# Antibody Fv variants against a Cellulomonas CUE domain-containing protein

An acidic surface poses a chemical problem for a binder: carboxylates are well solvated, and covering them is costly unless new partners replace the water. The site here, on a CUE domain-containing protein from Cellulomonas, mixes glutamates and aspartates with aliphatic side chains across helices and loops. Nothing was tested at the bench, so all structures and outcomes below are computed.

Target sequence: MPIEDEDKAIAEVVDRVTEKFPDVEPAVVRETVDAKLDGFDGAVVRDFVPVLVEHEAADELRGVEADDA

Starting Fv: VH: QVQLVQSGAEVKKPGASVKVSCKASGYTFTNYYMHWVRQAPGQGLEWMGRINISINLIKYAPRLQDRVTMTRDTSTSTVYMELSSLRSEDTAVYYCARPAIPRNLSPAVWGQGTTVTVSS VL: DVVMTQSPLSLPVTLGQPASISCKSSQSLLHSYGDTYLNWFQQRPGQSPRRLIYKASNRDSGVPDRFSGSGSGTDFTLKISRVEAEDVGVYYCMQTLQDPLTFGQGTRLEIK

Backbone model:
């Protein structure tokens, strides 16, 4: 995947994750996606990076349990 | 009950550093962000930064990023804020604050504050 | 940075009368799902801040219903329907939509 296509794909990941987690503030979604993307820095094969980032970001956001109010 | 208990007041000279602690209890420490916010005497609130405890990711206010370091210790449920190269304008009350729910940033639970006085 | 501008900076009010505090942001705080990331805090003399309102209009648990928030986009209002003596303090708006997170400069509410 070309670099420009990866940037676009990551922007779409942010949009999809934001829609999936409407209780999560947008800044938190962007931060989580960026953190997961940074984990692939230096990867030689990048074709699946956006798919993996989306899965890891969604897993992180699902894995956080709210305390009772 | 949820509590944030901060370390005691500090008096420092210009050029020194200060490290303020904030001990959390009554909740799952790693599920929440922690903010640091300061307030100079008679002045408003200034956001200093936050730490995502779960992934140890820190965002600093750009004005302070050269001098502030935030860390956490999950074994003691404690966050720290260290401010270096202190100046008289760093005289302030320093607060830690946590959101109401894990996937949120808006600070809701506040520590009691730590007064830091920087004087020659 | 999103600049948060409050008015008035000082607000003397007669006990039992309404009070209204304005907060304006330099950029829209509205998210695409209709949520608006504007918060209101109260700081009584000598105390830590207390959140009153989140997402522009939602009262926190334990906040009296005489406090209400309104507005969207860039213009926001905190209203107190009948000011009580315990309401003395400084009120801050804060945006949590984008980094760095920013507060308004504060509005000092006093009983005249």

Antibody residues carry H: for the heavy chain or L: for the light chain, and residues without a prefix belong to the target. Numbering is sequential along each chain. Each design is made from, and compared with, the current lead, which is initially the starting Fv.

Design 1. With H:Leu105→Ser, predicted affinity falls. The CDR-H3 leucine rests against Glu25 and Val28 while its backbone hydrogen-bonds to Glu25. The serine variant cannot be placed reliably on the target. Serine offers the same backbone but little nonpolar surface, so lost packing is the likely cost.

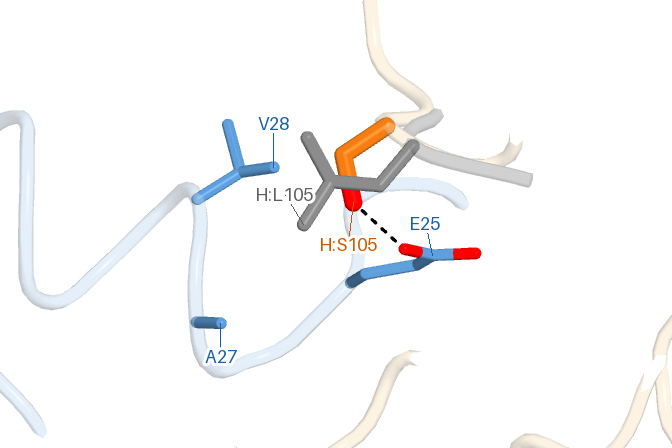
H:Leu105→Ser near Glu25, Ala27 and Val28, with the old side chain in gray, the new one in orange and target residues in blue. Only one of the repeated predictions is pictured each time, with dashes for its possible hydrogen bonds; the description keeps to bonds found in a majority of the models.

Design 2. H:Asn104→Phe gives a poorer predicted binder. This CDR-H3 asparagine lies against Glu25 and hydrogen-bonds to it. No dependable complex emerges with phenylalanine, whose ring would presumably crowd the carboxylate without offering it a donor.

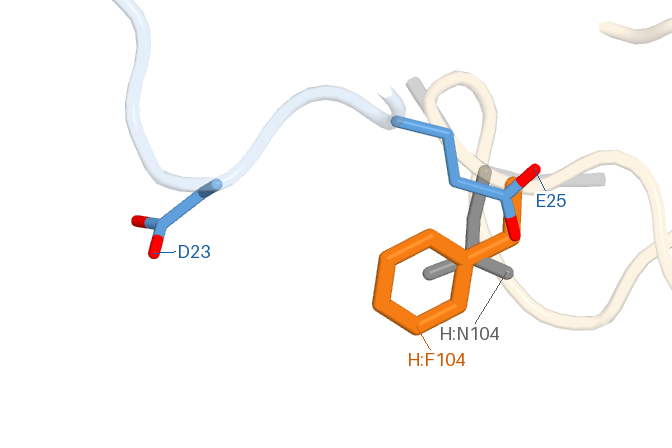
H:Asn104→Phe beside Asp23 and Glu25.

Design 3. L:Tyr37→Asp is predicted to be harmless, but brings no gain and is not kept. The CDR-L1 tyrosine covers Glu25 and Pro26, whereas aspartate puts a like charge near Glu25. Elsewhere, L:Tyr33 trades Glu19 for Pro26 and a hydrogen bond to Asp15, and H:Asn52 loses its bond to Glu31. The new contacts may offset the repulsion and losses.

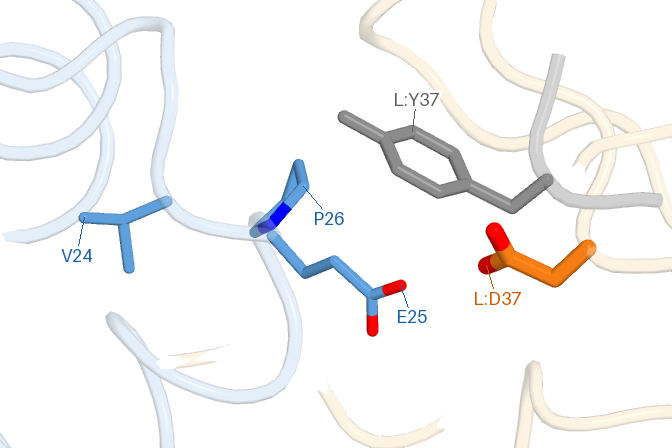
L:Tyr37→Asp with Val24, Glu25 and Pro26.

Design 4. H:Pro102→Leu is inferior by the score. Proline, in CDR-H3, sits against Val64 and Ala66, and the leucine variant's binding mode is uncertain. Both residues are nonpolar, which suggests that proline's compact shape or its restraint of the loop matters.

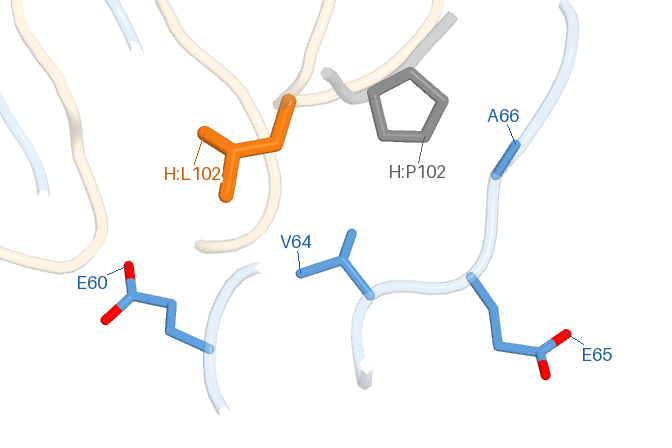
H:Pro102→Leu near Val64, Glu65 and Ala66.

Design 5. With H:Leu57→Tyr, predicted affinity rises. Leucine at this CDR-H2 position touches only Glu31. Tyrosine keeps that contact, reaches Ala35 and hydrogen-bonds to Asp38, although H:Arg103 loses a backbone bond to Glu25. A broad ring with a polar tip seems to suit this acidic helix. This variant becomes the current lead.

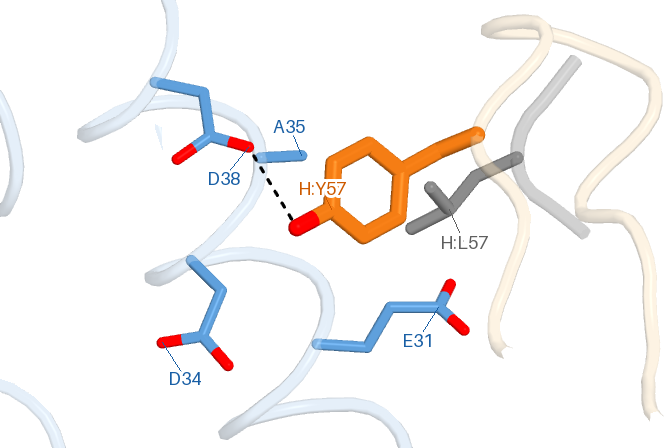
H:Leu57→Tyr alongside Glu31, Asp34, Ala35 and Asp38.

Design 6. H:Ile55→Asn + H:Tyr57→Lys makes a far poorer predicted binder. In the current lead, the CDR-H2 isoleucine only grazes Ala35 and Glu60, while the tyrosine engages Glu31, Ala35 and Asp38. The double mutant has no trustworthy placement. Removing the ring is a plausible cause, but the two mutations cannot be separated.

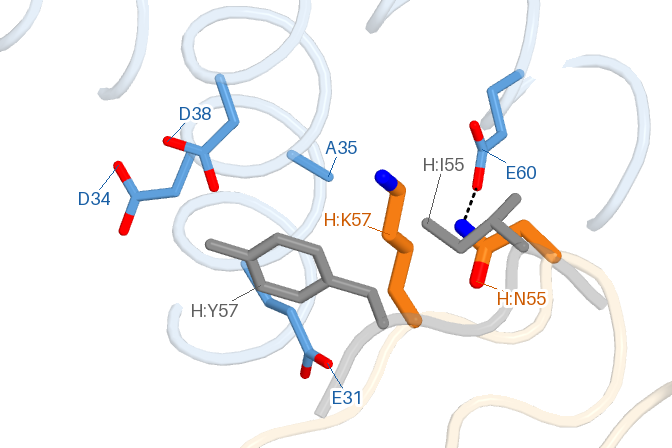
H:Ile55→Asn + H:Tyr57→Lys with Glu31, Ala35, Asp38 and Glu60.

Design 7. H:Tyr32→Lys is predicted to be harmful. Neither residue holds a lasting target contact from this CDR-H1 position in this comparison. H:Arg103 even gains interactions, including a salt bridge to Asp68, so the contacts do not explain the decline.

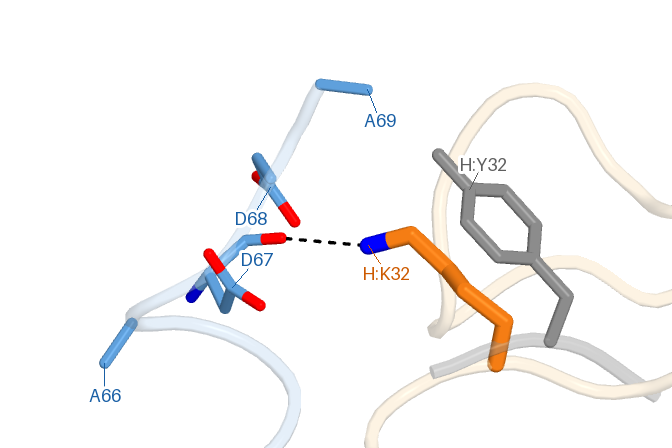
H:Tyr32→Lys near Ala66, Asp67 and Asp68.

Design 8. After H:Ile55→Lys + H:Arg103→Tyr, predicted affinity holds about level. The CDR-H3 arginine lies against Val24, Leu61 and Val64 and hydrogen-bonds to the Leu61 backbone; tyrosine retains only Val64. The antibody shifts, however, and both H:Lys55 and H:Tyr57 meet Glu60, the latter with a hydrogen bond. Gains and losses may cancel, and neither mutation is kept.

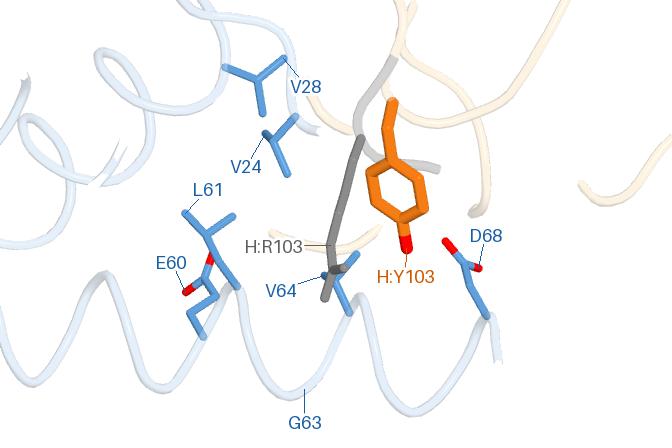
H:Arg103→Tyr among Val24, Glu60, Leu61 and Val64.

Design 9. H:Arg103→Lys is about equal by the score, leaving the current lead in place. Lysine still touches Val24 and Val64 but lets go of Leu61. Its aliphatic stem apparently substitutes adequately for that of arginine against the valines.

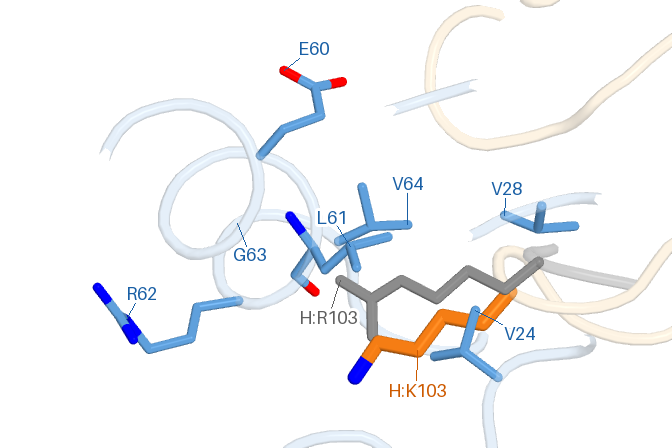
H:Arg103→Lys with Val24, Leu61 and Val64.

Design 10. Predicted affinity falls with H:Pro102→Arg. Arginine preserves proline's contact with Val64 and adds a hydrogen bond to the Gly63 backbone and a salt bridge to Asp67. Meanwhile, H:Arg103 leaves Val64 and picks up Asp23, and L:Leu97 loses Pro26. As with leucine, losing proline may alter the loop, at a cost that the added polar contacts do not repay.

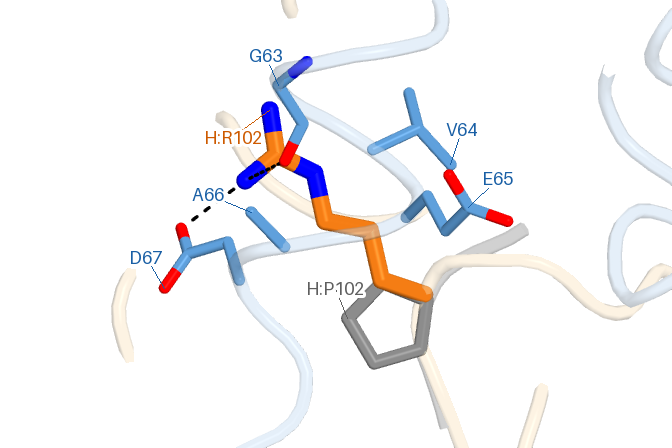
H:Pro102→Arg beside Gly63, Val64 and Asp67.

Design 11. H:Tyr57→Arg yields a poorer predicted binder. Tyrosine spans Glu31, Ala35 and Asp38, whereas the arginine variant settles into no convincing complex. Positive charge looks attractive beside these acids, but it appears not to replace the fit of the ring.

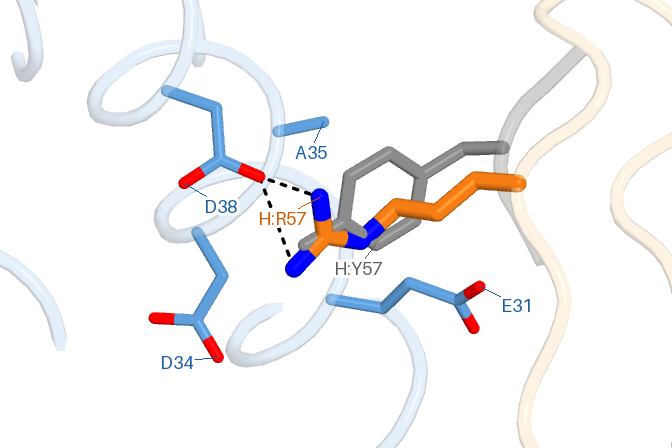
H:Tyr57→Arg near Glu31, Asp34, Ala35 and Asp38.

Design 12. H:Arg103→His + L:Tyr33→Asn is superior by the score. Histidine keeps arginine's contacts with Val24, Leu61 and Val64 and its bond to the Leu61 backbone, and the main-chain bond to Glu25 returns. In CDR-L1, asparagine gives up tyrosine's contacts with Thr18 and Glu19 and merely brushes Pro26. A compact polar ring may suit the aliphatic patch, but either mutation could account for the gain. Both pass into the current lead.

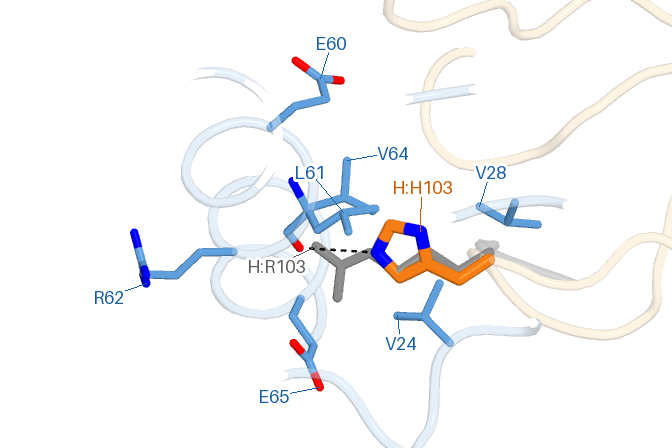
H:Arg103→His among Val24, Val28, Leu61 and Val64.

Design 13. The pair H:His103→Phe + L:His31→Asp is predicted to be harmful. Phenylalanine preserves the nonpolar contacts and the main-chain bond to Glu25, but its ring cannot hydrogen-bond to Leu61. The CDR-L1 aspartate touches Pro26 as histidine does, while bringing negative charge toward an acidic target. Either change could be responsible.

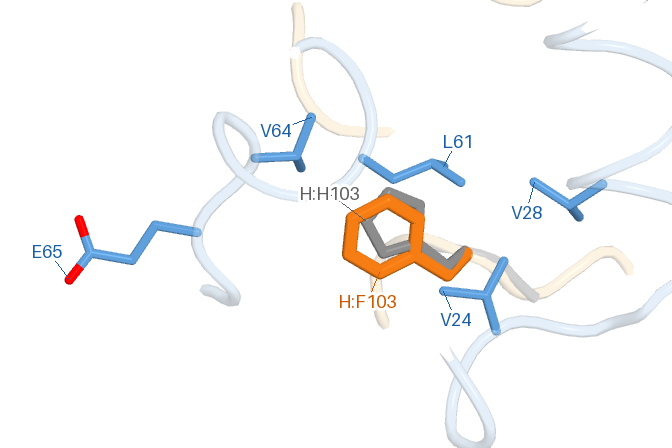
H:His103→Phe with Val24, Leu61 and Val64.

Design 14. With H:Tyr33→Ser + H:Asn52→Gln, predicted affinity falls. The CDR-H1 tyrosine covers Val28 and Glu31, and both it and the CDR-H2 asparagine hydrogen-bond to Glu31. Serine makes no persistent contact, glutamine only skims the helix, and H:Tyr57 loses its bond to Asp38. Stripping partners from Glu31 and cover from Val28 probably hurts, though each mutation's share is unknown.

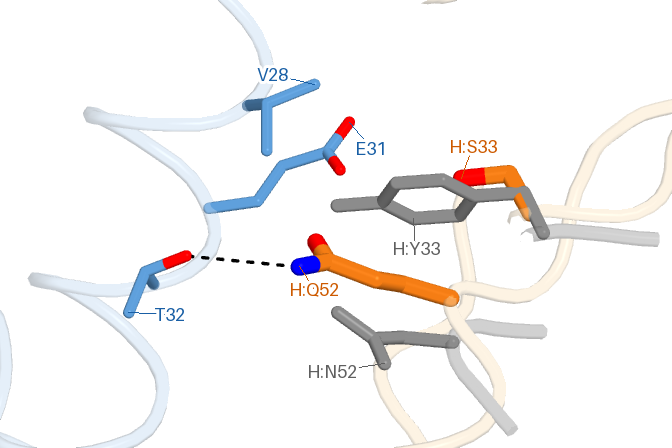
H:Tyr33→Ser + H:Asn52→Gln near Val28, Glu31 and Thr32.

Design 15. H:Arg50→His produces a better predicted binder, which becomes the current lead. The CDR-H2 arginine forms a salt bridge with Glu31; histidine instead nestles against that glutamate and hydrogen-bonds to it. H:Tyr57 gains contact with Asp34 but loses its bond to Asp38, and H:Asn52 loses its bond to Glu31. Close fit may be worth more here than charge pairing, and neither lost hydrogen bond seems essential.

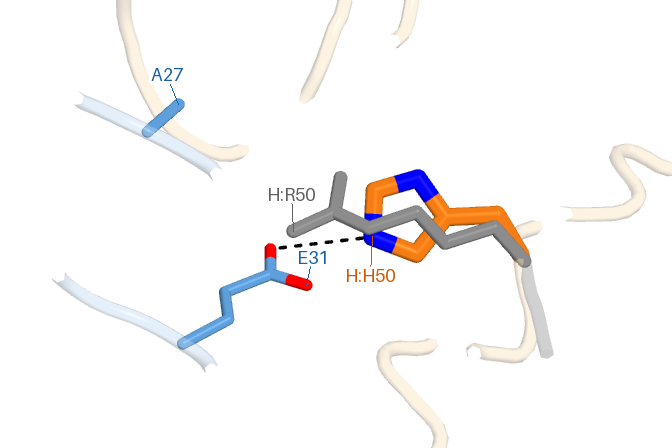
H:Arg50→His beside Ala27 and Glu31.

Design 16. By the score, H:His103→Trp is inferior. Tryptophan adds Val28 to the residues that histidine touches and keeps the main-chain bond to Glu25. It forfeits the hydrogen bonds that histidine now makes to the backbones of Leu61 and Val64. The larger ring may be unable to aim its donor at those carbonyls.

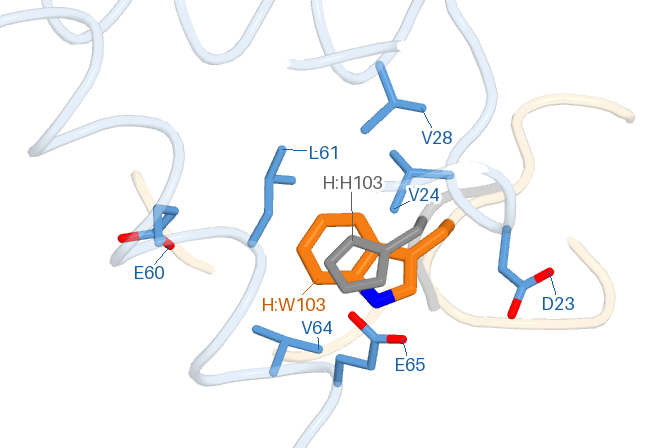
H:His103→Trp among Val24, Val28, Leu61 and Val64.

Design 17. With H:Tyr27→Gly + H:Tyr57→Val, predicted affinity falls sharply. Valine reaches only Glu31, where tyrosine also covers Asp34 and Ala35. Glycine removes a marginal contact with Asp67 and may loosen CDR-H1. H:His50 also stops packing against Glu31, and H:His103 loses its bond to Leu61, suggesting a wider disturbance that cannot be assigned to either mutation alone.

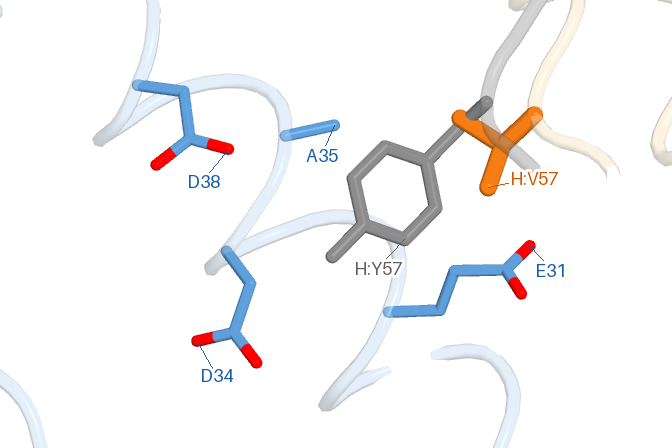
H:Tyr57→Val alongside Glu31, Asp34, Ala35 and Asp38.

The best overall is design 15, a far better predicted binder than the starting Fv, with a confidently modelled interface. It carries H:Arg50→His + H:Leu57→Tyr + H:Arg103→His + L:Tyr33→Asn.

Final Fv: VH: QVQLVQSGAEVKKPGASVKVSCKASGYTFTNYYMHWVRQAPGQGLEWMGHINISINYIKYAPRLQDRVTMTRDTSTSTVYMELSSLRSEDTAVYYCARPAIPHNLSPAVWGQGTTVTVSS VL: DVVMTQSPLSLPVTLGQPASISCKSSQSLLHSNGDTYLNWFQQRPGQSPRRLIYKASNRDSGVPDRFSGSGSGTDFTLKISRVEAEDVGVYYCMQTLQDPLTFGQGTRLEIK

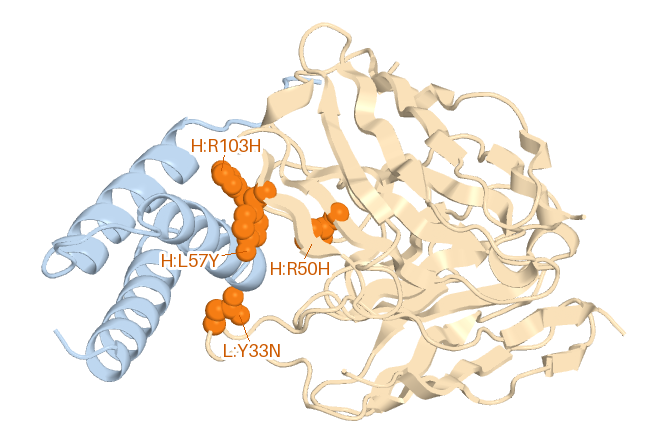
The whole final complex, with the target in pale blue, the binder in pale orange and side chains that differ from the start as orange spheres.

For this target, the predictions favor close-fitting side chains that combine packing with hydrogen bonding, mostly on the heavy chain. Around Glu31, that means rings with donors at H:Tyr33 and H:His50, and the broad aromatic H:Tyr57 extending to Asp34 and Ala35. In CDR-H3, they favor compact H:Pro102 against Val64, a small polar ring at H:His103 that reaches backbone carbonyls, a donor for Glu25 at H:Asn104, and nonpolar bulk over Val28 at H:Leu105. L:His31 and L:Tyr37 cover Pro26, although the latter position tolerates aspartate.

The predictions argue against shrinking H:Tyr57 or H:Leu105, replacing H:Pro102, or trading hydrogen bonds for larger rings at H:His103 and H:Asn104. They also discourage adding positive charge simply because the target is acidic: no design that introduces lysine or arginine raises predicted affinity.